Substitutions in an antibody Fv against a MAM domain-containing protein

The antibody covered a surface made mostly of loops on a MAM domain-containing protein from Onchocercidae. Tryptophans and aliphatic side chains lay there among asparagines, serines and a few charged residues. Every structure here was computed, and each statement about binding rests on a prediction for the interface, with nothing measured.

Target sequence: MEEEKYEERRATLSFSYWRSNNISKLDVCIAQQNAFICTYTAPDIVGNELRWIKQKITLSNNLLTPFKIVFRARNIHTPSDIVAVDEIEYSNYPPKAFSSSVCFI

Starting Fv: VH: EVQLQQSGAELVRPGALVKLSCKASGFTLTYYVIHWVKQRPEQGLELIGWILPLFGRTIYDPKFQDKASITADTSSNTAYLQLSSLTSEDTAVYYCARTGPTQGLYWGQGTTLTVSS VL: DIKMTQSPSSMSASLGESVTITCKASRDIGSHVSWYQQKPWKSPKTLIYYNSKLADGVPSRFSGSGSGQDYSLTISSLESDDTATYYCLQELSEPYTFGSGTKLELK

Modelled complex:
Amino acid sequence: MEEEKYEERRATLSFSYWRSNNISKLDVCIAQQNAFICTYTAPDIVGNELRWIKQKITLSNNLLTPFKIVFRARNIHTPSDIVAVDEIEYSNYPPKAFSSSVCFI
Amino acid sequence: EVQLQQSGAELVRPGALVKLSCKASGFTLTYYVIHWVKQRPEQGLELIGWILPLFGRTIYDPKFQDKASITADTSSNTAYLQLSSLTSEDTAVYYCARTGPTQGLYWGQGTTLTVSS
Amino acid sequence: DIKMTQSPSSMSASLGESVTITCKASRDIGSHVSWYQQKPWKSPKTLIYYNSKLADGVPSRFSGSGSGQDYSLTISSLESDDTATYYCLQELSEPYTFGSGTKLELK
């Protein structure tokens, strides 16, 4: 068993992003030895306001293999096509690492 | 409502320096690329350059690199275009314009600059 | 610098007609073109960005098309309010450059 090892293994990625327009795109991808998979693409901006957007995503792929988190900017053609990322925080489950609880990873 | 309100007309002498303003209302200037555009009488439009106040990033057309200085004051929500060593070639209407995510540019009303010897 | 050759320099047309204004870039600009309308004594107004995308509030009778070096703005079902000067702008490479303008007058 057990039981909780695979069900409790996940990671949370928090970040803020800003984009100058809807031509430039932002993906969040996972790179592993044999795979490159984009699990998040920032949606097009609706309406007329640009601002920092706070986002939190769950990375529920297999995290037992070494991996890299990749922020990818696409369609960057001119100096005014800008994608910015800030306040990047990664937390690995189990979130109770400080409490010594057995999170079955 | 989104507006760019530009400063009033200027009449200046050759060799002088002028600072034109572009006050944003209805949006926070910090987060937008602000362009400055020159239009001489019976001539087309020329891009001078732009600023992104969020990162303090400015880009100039090479023709204007020694003529123009673009700045922003985020506390007053205002962008500025400073023009130095004025000559008759600087007589023009000057526009500021904001980029939008889906709409290209929003334009201010323009400021007429006349350089009279 | 990328040169934008805009034509015609002026034209007249009748209400309800369709007209096409062209811009030719001195090199491939990858659809990095926008189109502006400027009425007398007014600031320019964005019509089209990224070749074919309509700016908010612009009627669908305005359309942009083209690829490579050759781009056009088409205005269908002309209305008297369409009397203006129209400009293209390349946004591929700085310095960004405007076309020389096309003055459209309705009869």

Numbering is sequential along each chain and follows no antibody scheme. Each variant was built on the baseline, the best design up to that point, and compared with it.

1. Heavy P101R, in CDR-H3, ranked lower than the starting design. The proline had rested against target Ile45, Asn48 and Leu50, with a main-chain hydrogen bond to the backbone of target Asn22. The arginine variant could not be placed reliably, perhaps because a long, charged side chain did not fit among those residues.

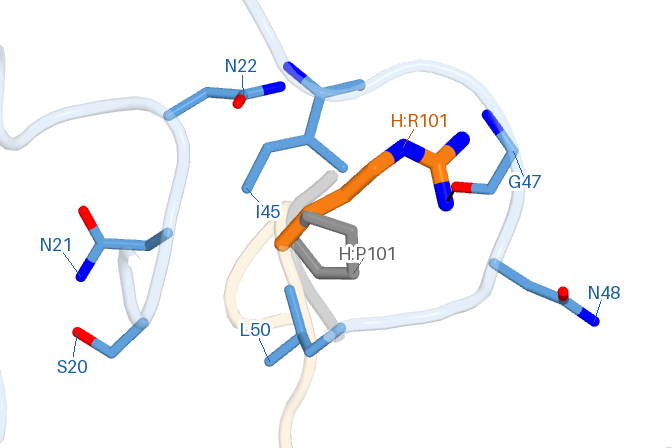
Heavy P101R, with the old side chain in gray, the new in orange, and target residues including Asn22, Ile45, Asn48 and Leu50 in blue. Only one of the repeated predictions is pictured each time, with dashes for its possible hydrogen bonds; the text goes by what most predictions agree on, which may be fewer bonds.

2. Heavy R57F, in CDR-H2, was predicted to weaken binding greatly. Arginine had only grazed target Pro79 and Ile82, and phenylalanine left the binding mode uncertain. Such slight contacts did not explain so large a loss.

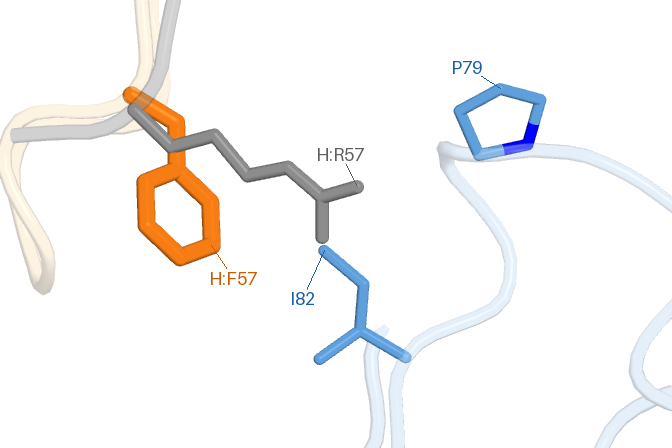
Heavy R57F beside target Pro79 and Ile82.

3. Heavy F55W was computed to be strongly unfavorable. This CDR-H2 phenylalanine had lain on a hydrophobic patch formed by target Trp18, Trp52 and Ala84. Tryptophan kept the aromatic character but gave no dependable complex, suggesting that the larger ring fitted poorly.

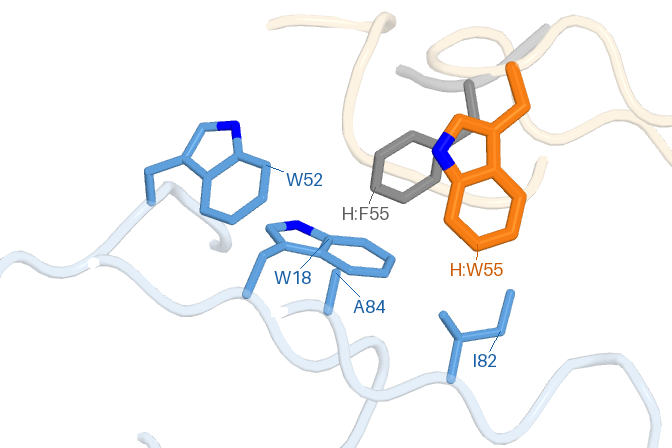
Heavy F55W laid onto the earlier design's pose, with target Trp18, Trp52, Ile82 and Ala84.

4. Heavy Y106T, at the end of CDR-H3, was predicted to destabilize the complex. Tyrosine had leaned on target Asn48 and hydrogen-bonded to it. The variant's contacts were unresolved, but threonine was probably too short to reach that far.

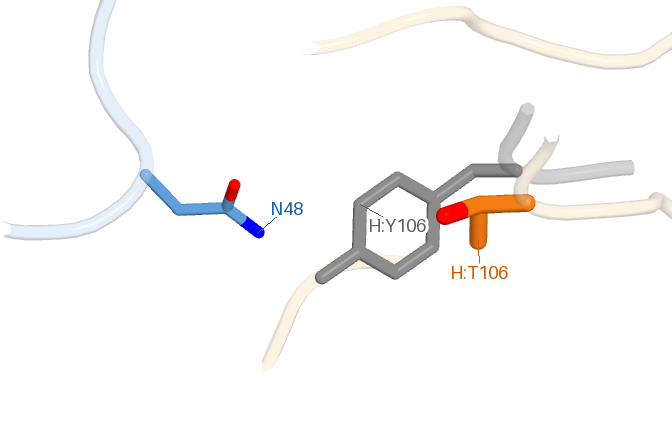
Heavy Y106T near target Asn48.

5. With light E94Q, in CDR-L3, the design ranked lower. Glutamate had made only glancing contact with target Pro79, and its neutral counterpart yielded no trustworthy arrangement. The contacts offered no clear reason for the charge to matter.

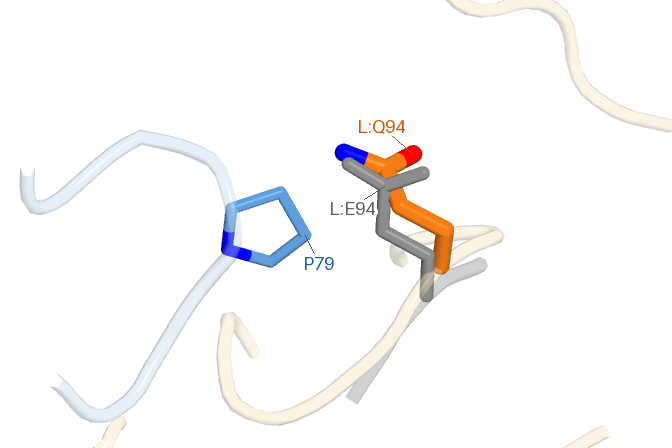
Light E94Q next to target Pro79.

6. Heavy Y31F and Y32D, both in CDR-H1, together ranked far lower. Heavy Tyr31 had touched target Leu50 and Arg51 and bonded through its backbone to target Trp18. Heavy Tyr32 had lain against target Glu49 and Leu50, hydrogen-bonding to the backbone of Asn48 and Leu50. The variant had no reliable placement. Exchanging a ring for a short carboxylate was the more drastic change, though the effects were not separated.

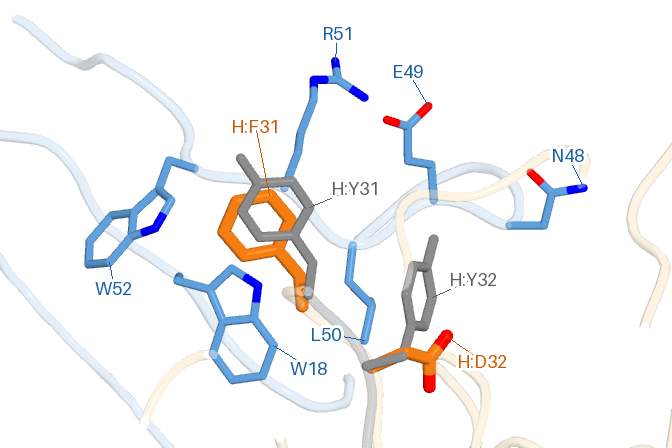
Heavy Y31F and Y32D with target Trp18 and the stretch from Asn48 to Trp52.

7. Pairing heavy Y32K with light L92F was predicted to weaken binding sharply. Lysine removed the ring and hydroxyl that had met target Asn48 through Leu50, while the CDR-L3 leucine had merely brushed target His77 and Thr78. The new geometry was uncertain, and neither substitution could be blamed alone.

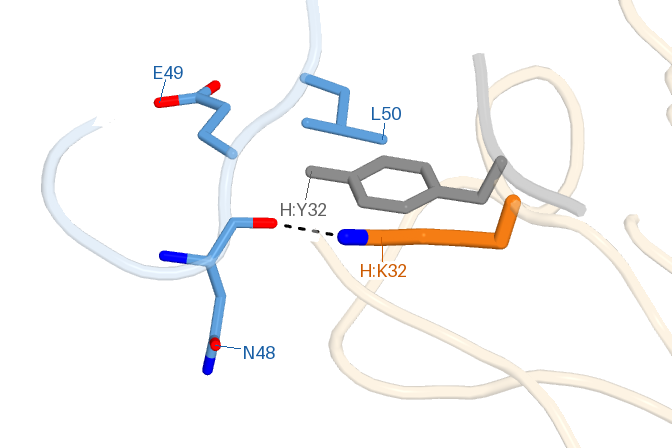
Heavy Y32K facing target Asn48, Glu49 and Leu50.

8. Heavy L54F was computed to be unfavorable. This CDR-H2 leucine had sat against target Trp18 and Trp52. A phenyl ring can stack on tryptophan, but no convincing complex emerged, so the smaller, branched side chain may have matched the surface better.

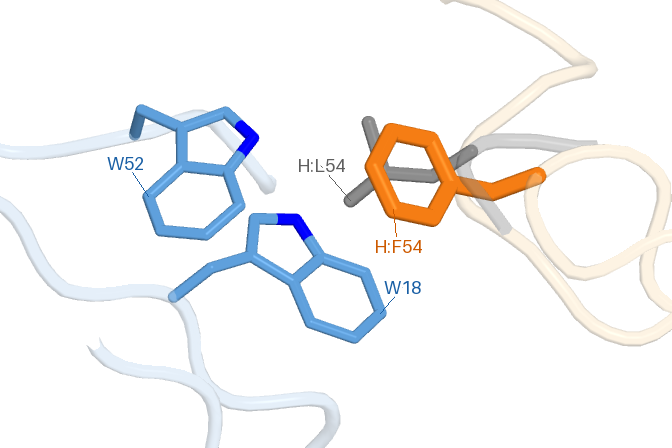
Heavy L54F beside target Trp18 and Trp52.

9. Heavy P101L ranked below the baseline. Proline's contacts with target Asn22, Ile45, Asn48 and Leu50 gave way to an ill-defined interface. Since hydrophobic leucine and charged arginine both lost ground, bulk seemed a likelier cause than polarity.

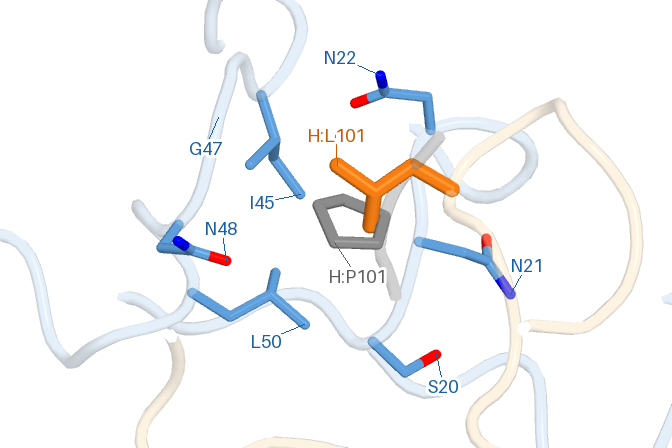
Heavy P101L among target Asn22, Ile45, Asn48 and Leu50.

10. Heavy Y32L on its own was predicted to destabilize the complex severely. Leucine had no hydroxyl to offer the backbone of target Asn48 and Leu50, and the model settled on no clear orientation. Hydrophobicity alone apparently could not replace tyrosine's reach and hydrogen bonding.

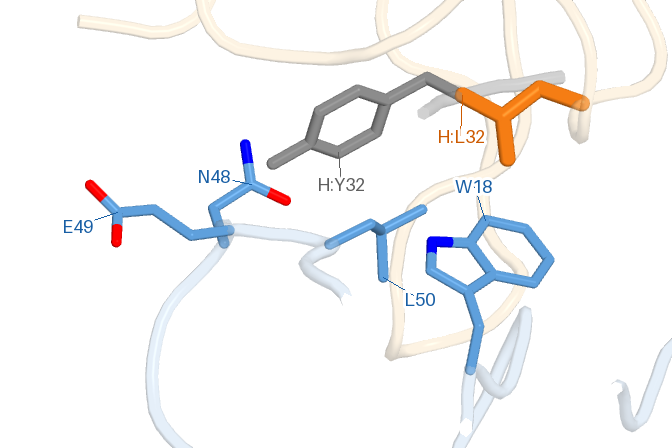
Heavy Y32L with target Trp18, Asn48, Glu49 and Leu50.

11. Heavy Q103K, in CDR-H3, was predicted to strengthen binding. Glutamine had hydrogen-bonded to target Asn48, whereas lysine lay along target Asn21 and Ile23 and formed a salt bridge with Asp81. Light Tyr96 also came into contact with target Thr78. The gain plausibly came from a long aliphatic stem delivering a positive charge to the aspartate. This variant became the baseline.

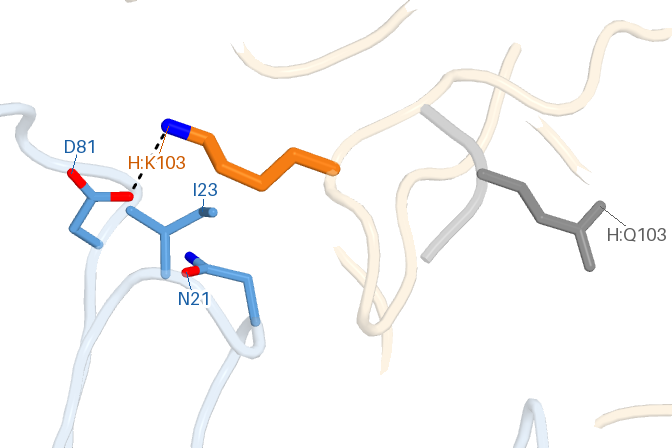
Heavy Q103K, with the old binder laid onto the new pose, near target Asn21, Ile23 and Asp81.

12. Heavy F55R ranked far below the new baseline. Without the phenyl ring on target Trp18, Trp52 and Ala84, the antibody could not be positioned with any certainty. Taken with the tryptophan result, this suggested that the patch needed a nonpolar group of about phenylalanine's size.

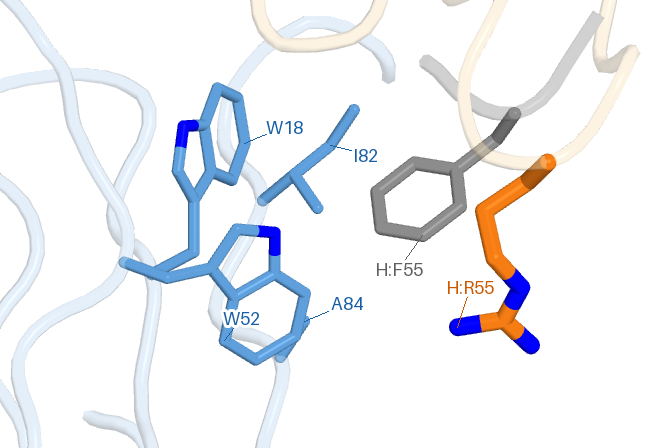
Heavy F55R with target Trp18, Trp52, Ile82 and Ala84.

13. The combination of heavy L52V and R57W was computed to be highly unfavorable. Valine kept leucine's contact with target Trp18. In this baseline, heavy Arg57 had rested on target Pro79 and hydrogen-bonded to its backbone, but tryptophan lay against target Ile82 instead. Elsewhere, light Tyr96 lost a hydrogen bond to target Thr78, and heavy Tyr31 gained contact with target Arg51. The outcome echoed R57F, although valine may have contributed.

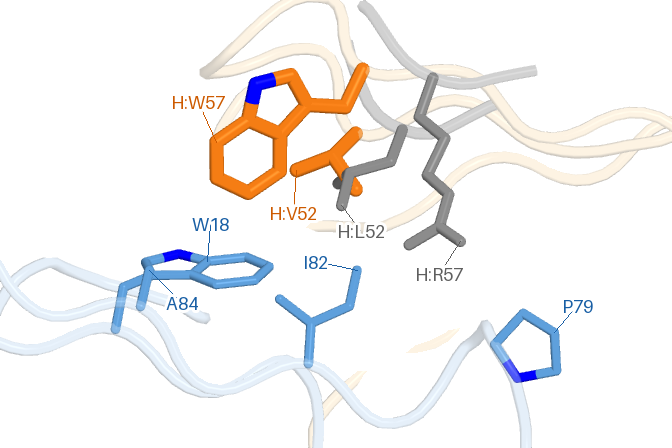
Heavy L52V and R57W with target Trp18, Pro79, Ile82 and Ala84.

14. Heavy G104E, in CDR-H3, ranked higher and was carried forward. Neither glycine nor glutamate touched the target consistently, so the contacts did not account for the gain. Replacing a flexible glycine might have steadied the loop.

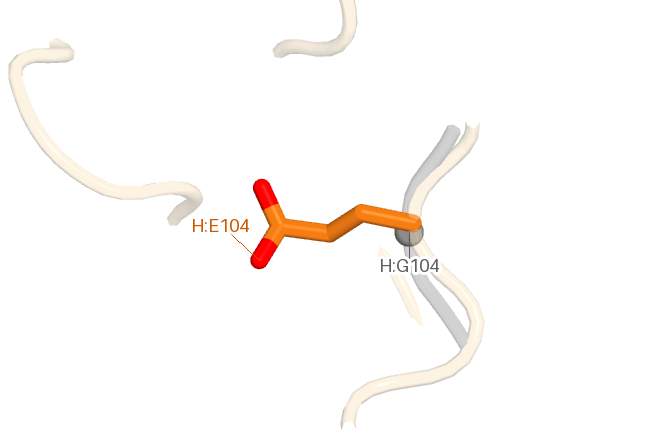
Heavy G104E, with no target residue close enough to be drawn.

15. Heavy T99Q with P101A was predicted to stabilize the complex, and both entered the baseline. Threonine had made no lasting contact, and glutamine just reached target Leu50 and Ser80. Alanine kept the backbone bond to target Asn22 and the packing against Ile45 and Asn48, gave up Leu50, and added a hydrogen bond from its own backbone to Asn48. Unlike proline, alanine has an amide hydrogen to donate, which may have helped, but neither substitution was tested alone.

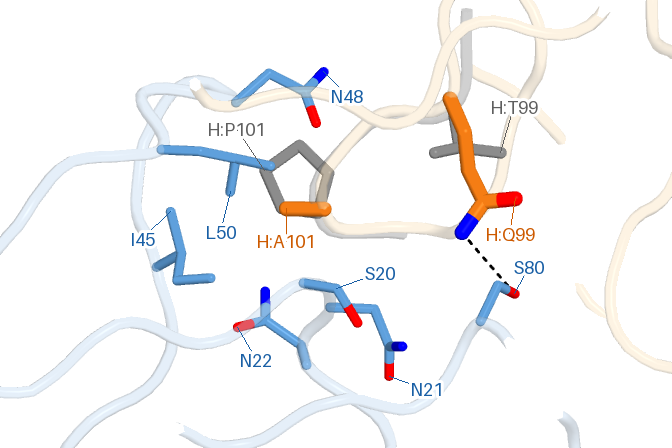
Heavy T99Q and P101A amid target Asn22, Ile45, Asn48, Leu50 and Ser80.

16. Heavy T30K and R57K left the ranking essentially unchanged and were not kept. Heavy position 30, in CDR-H1, had no steady contact with either side chain. Lysine at heavy 57 preserved arginine's hydrogen bond to the backbone of target Pro79, consistent with either long, basic donor serving there.

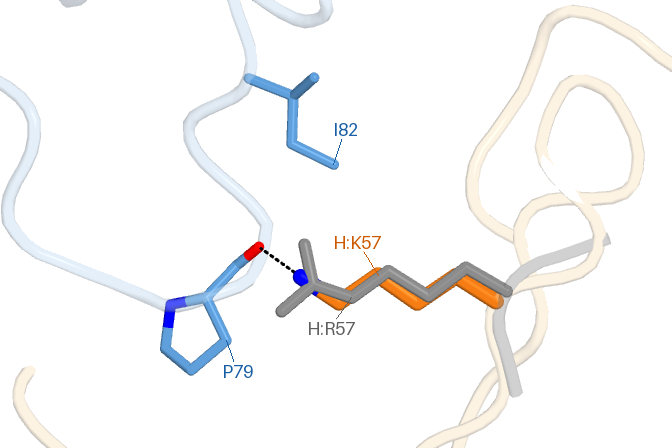
Heavy R57K beside target Pro79 and Ile82.

17. Heavy Y32M together with A101E was predicted to weaken binding markedly. Methionine still touched target Leu50 but lost tyrosine's hydrogen bonds to the target backbone. Glutamate retained the main-chain bond to target Asn22 while losing alanine's contacts with Ile45 and Asn48. Both substitutions thus withdrew from target Asn48, and either could have caused the drop.

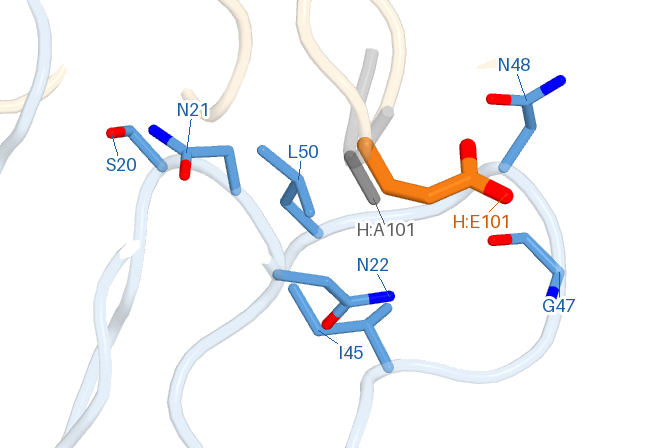
Heavy A101E among target Asn22, Ile45, Asn48 and Leu50.

The best design was variant 15, which carried heavy T99Q, P101A, Q103K and G104E with an unchanged light chain. It ranked far higher than the start, and its interface was predicted with confidence.

Final Fv: VH: EVQLQQSGAELVRPGALVKLSCKASGFTLTYYVIHWVKQRPEQGLELIGWILPLFGRTIYDPKFQDKASITADTSSNTAYLQLSSLTSEDTAVYYCARQGATKELYWGQGTTLTVSS VL: DIKMTQSPSSMSASLGESVTITCKASRDIGSHVSWYQQKPWKSPKTLIYYNSKLADGVPSRFSGSGSGQDYSLTISSLESDDTATYYCLQELSEPYTFGSGTKLELK

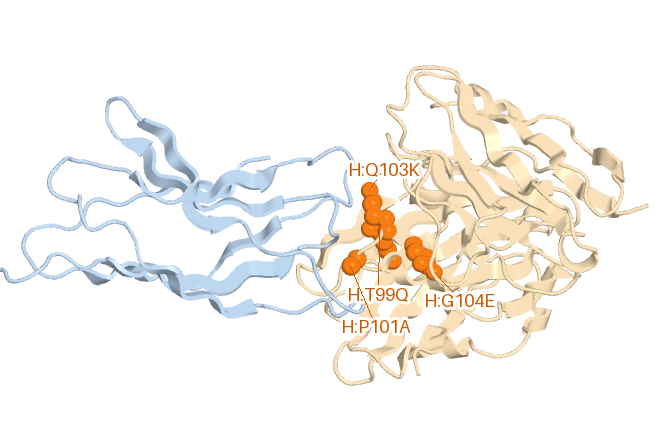
The whole final complex, with the target in pale blue, the binder in pale orange and side chains that differ from the start as orange spheres.

Against this target, the predictions favored an interface carried mainly by the heavy chain. Heavy Leu52, Leu54 and Phe55 supplied nonpolar cover for the patch around target Trp18 and Trp52, while heavy Tyr31 bonded to Trp18 through its backbone. The target loop at Asn48 and Leu50 was best served by tyrosine at heavy 32 and a small residue at heavy 101, with alanine ranking highest in the company of heavy Gln99. Lysine at heavy 103 paired with target Asp81, and glutamate was preferred to glycine at heavy 104 despite making no steady contact. Target Pro79 was met by heavy Trp50 and light Glu94, with arginine or lysine at heavy 57 bonding to its backbone.

The predictions also favored keeping heavy Tyr106 and light Glu94. They went against larger side chains at heavy 54, 55 and 101, a positive charge at heavy 55, aromatic rings at heavy 57, and loss of the tyrosine at heavy 32.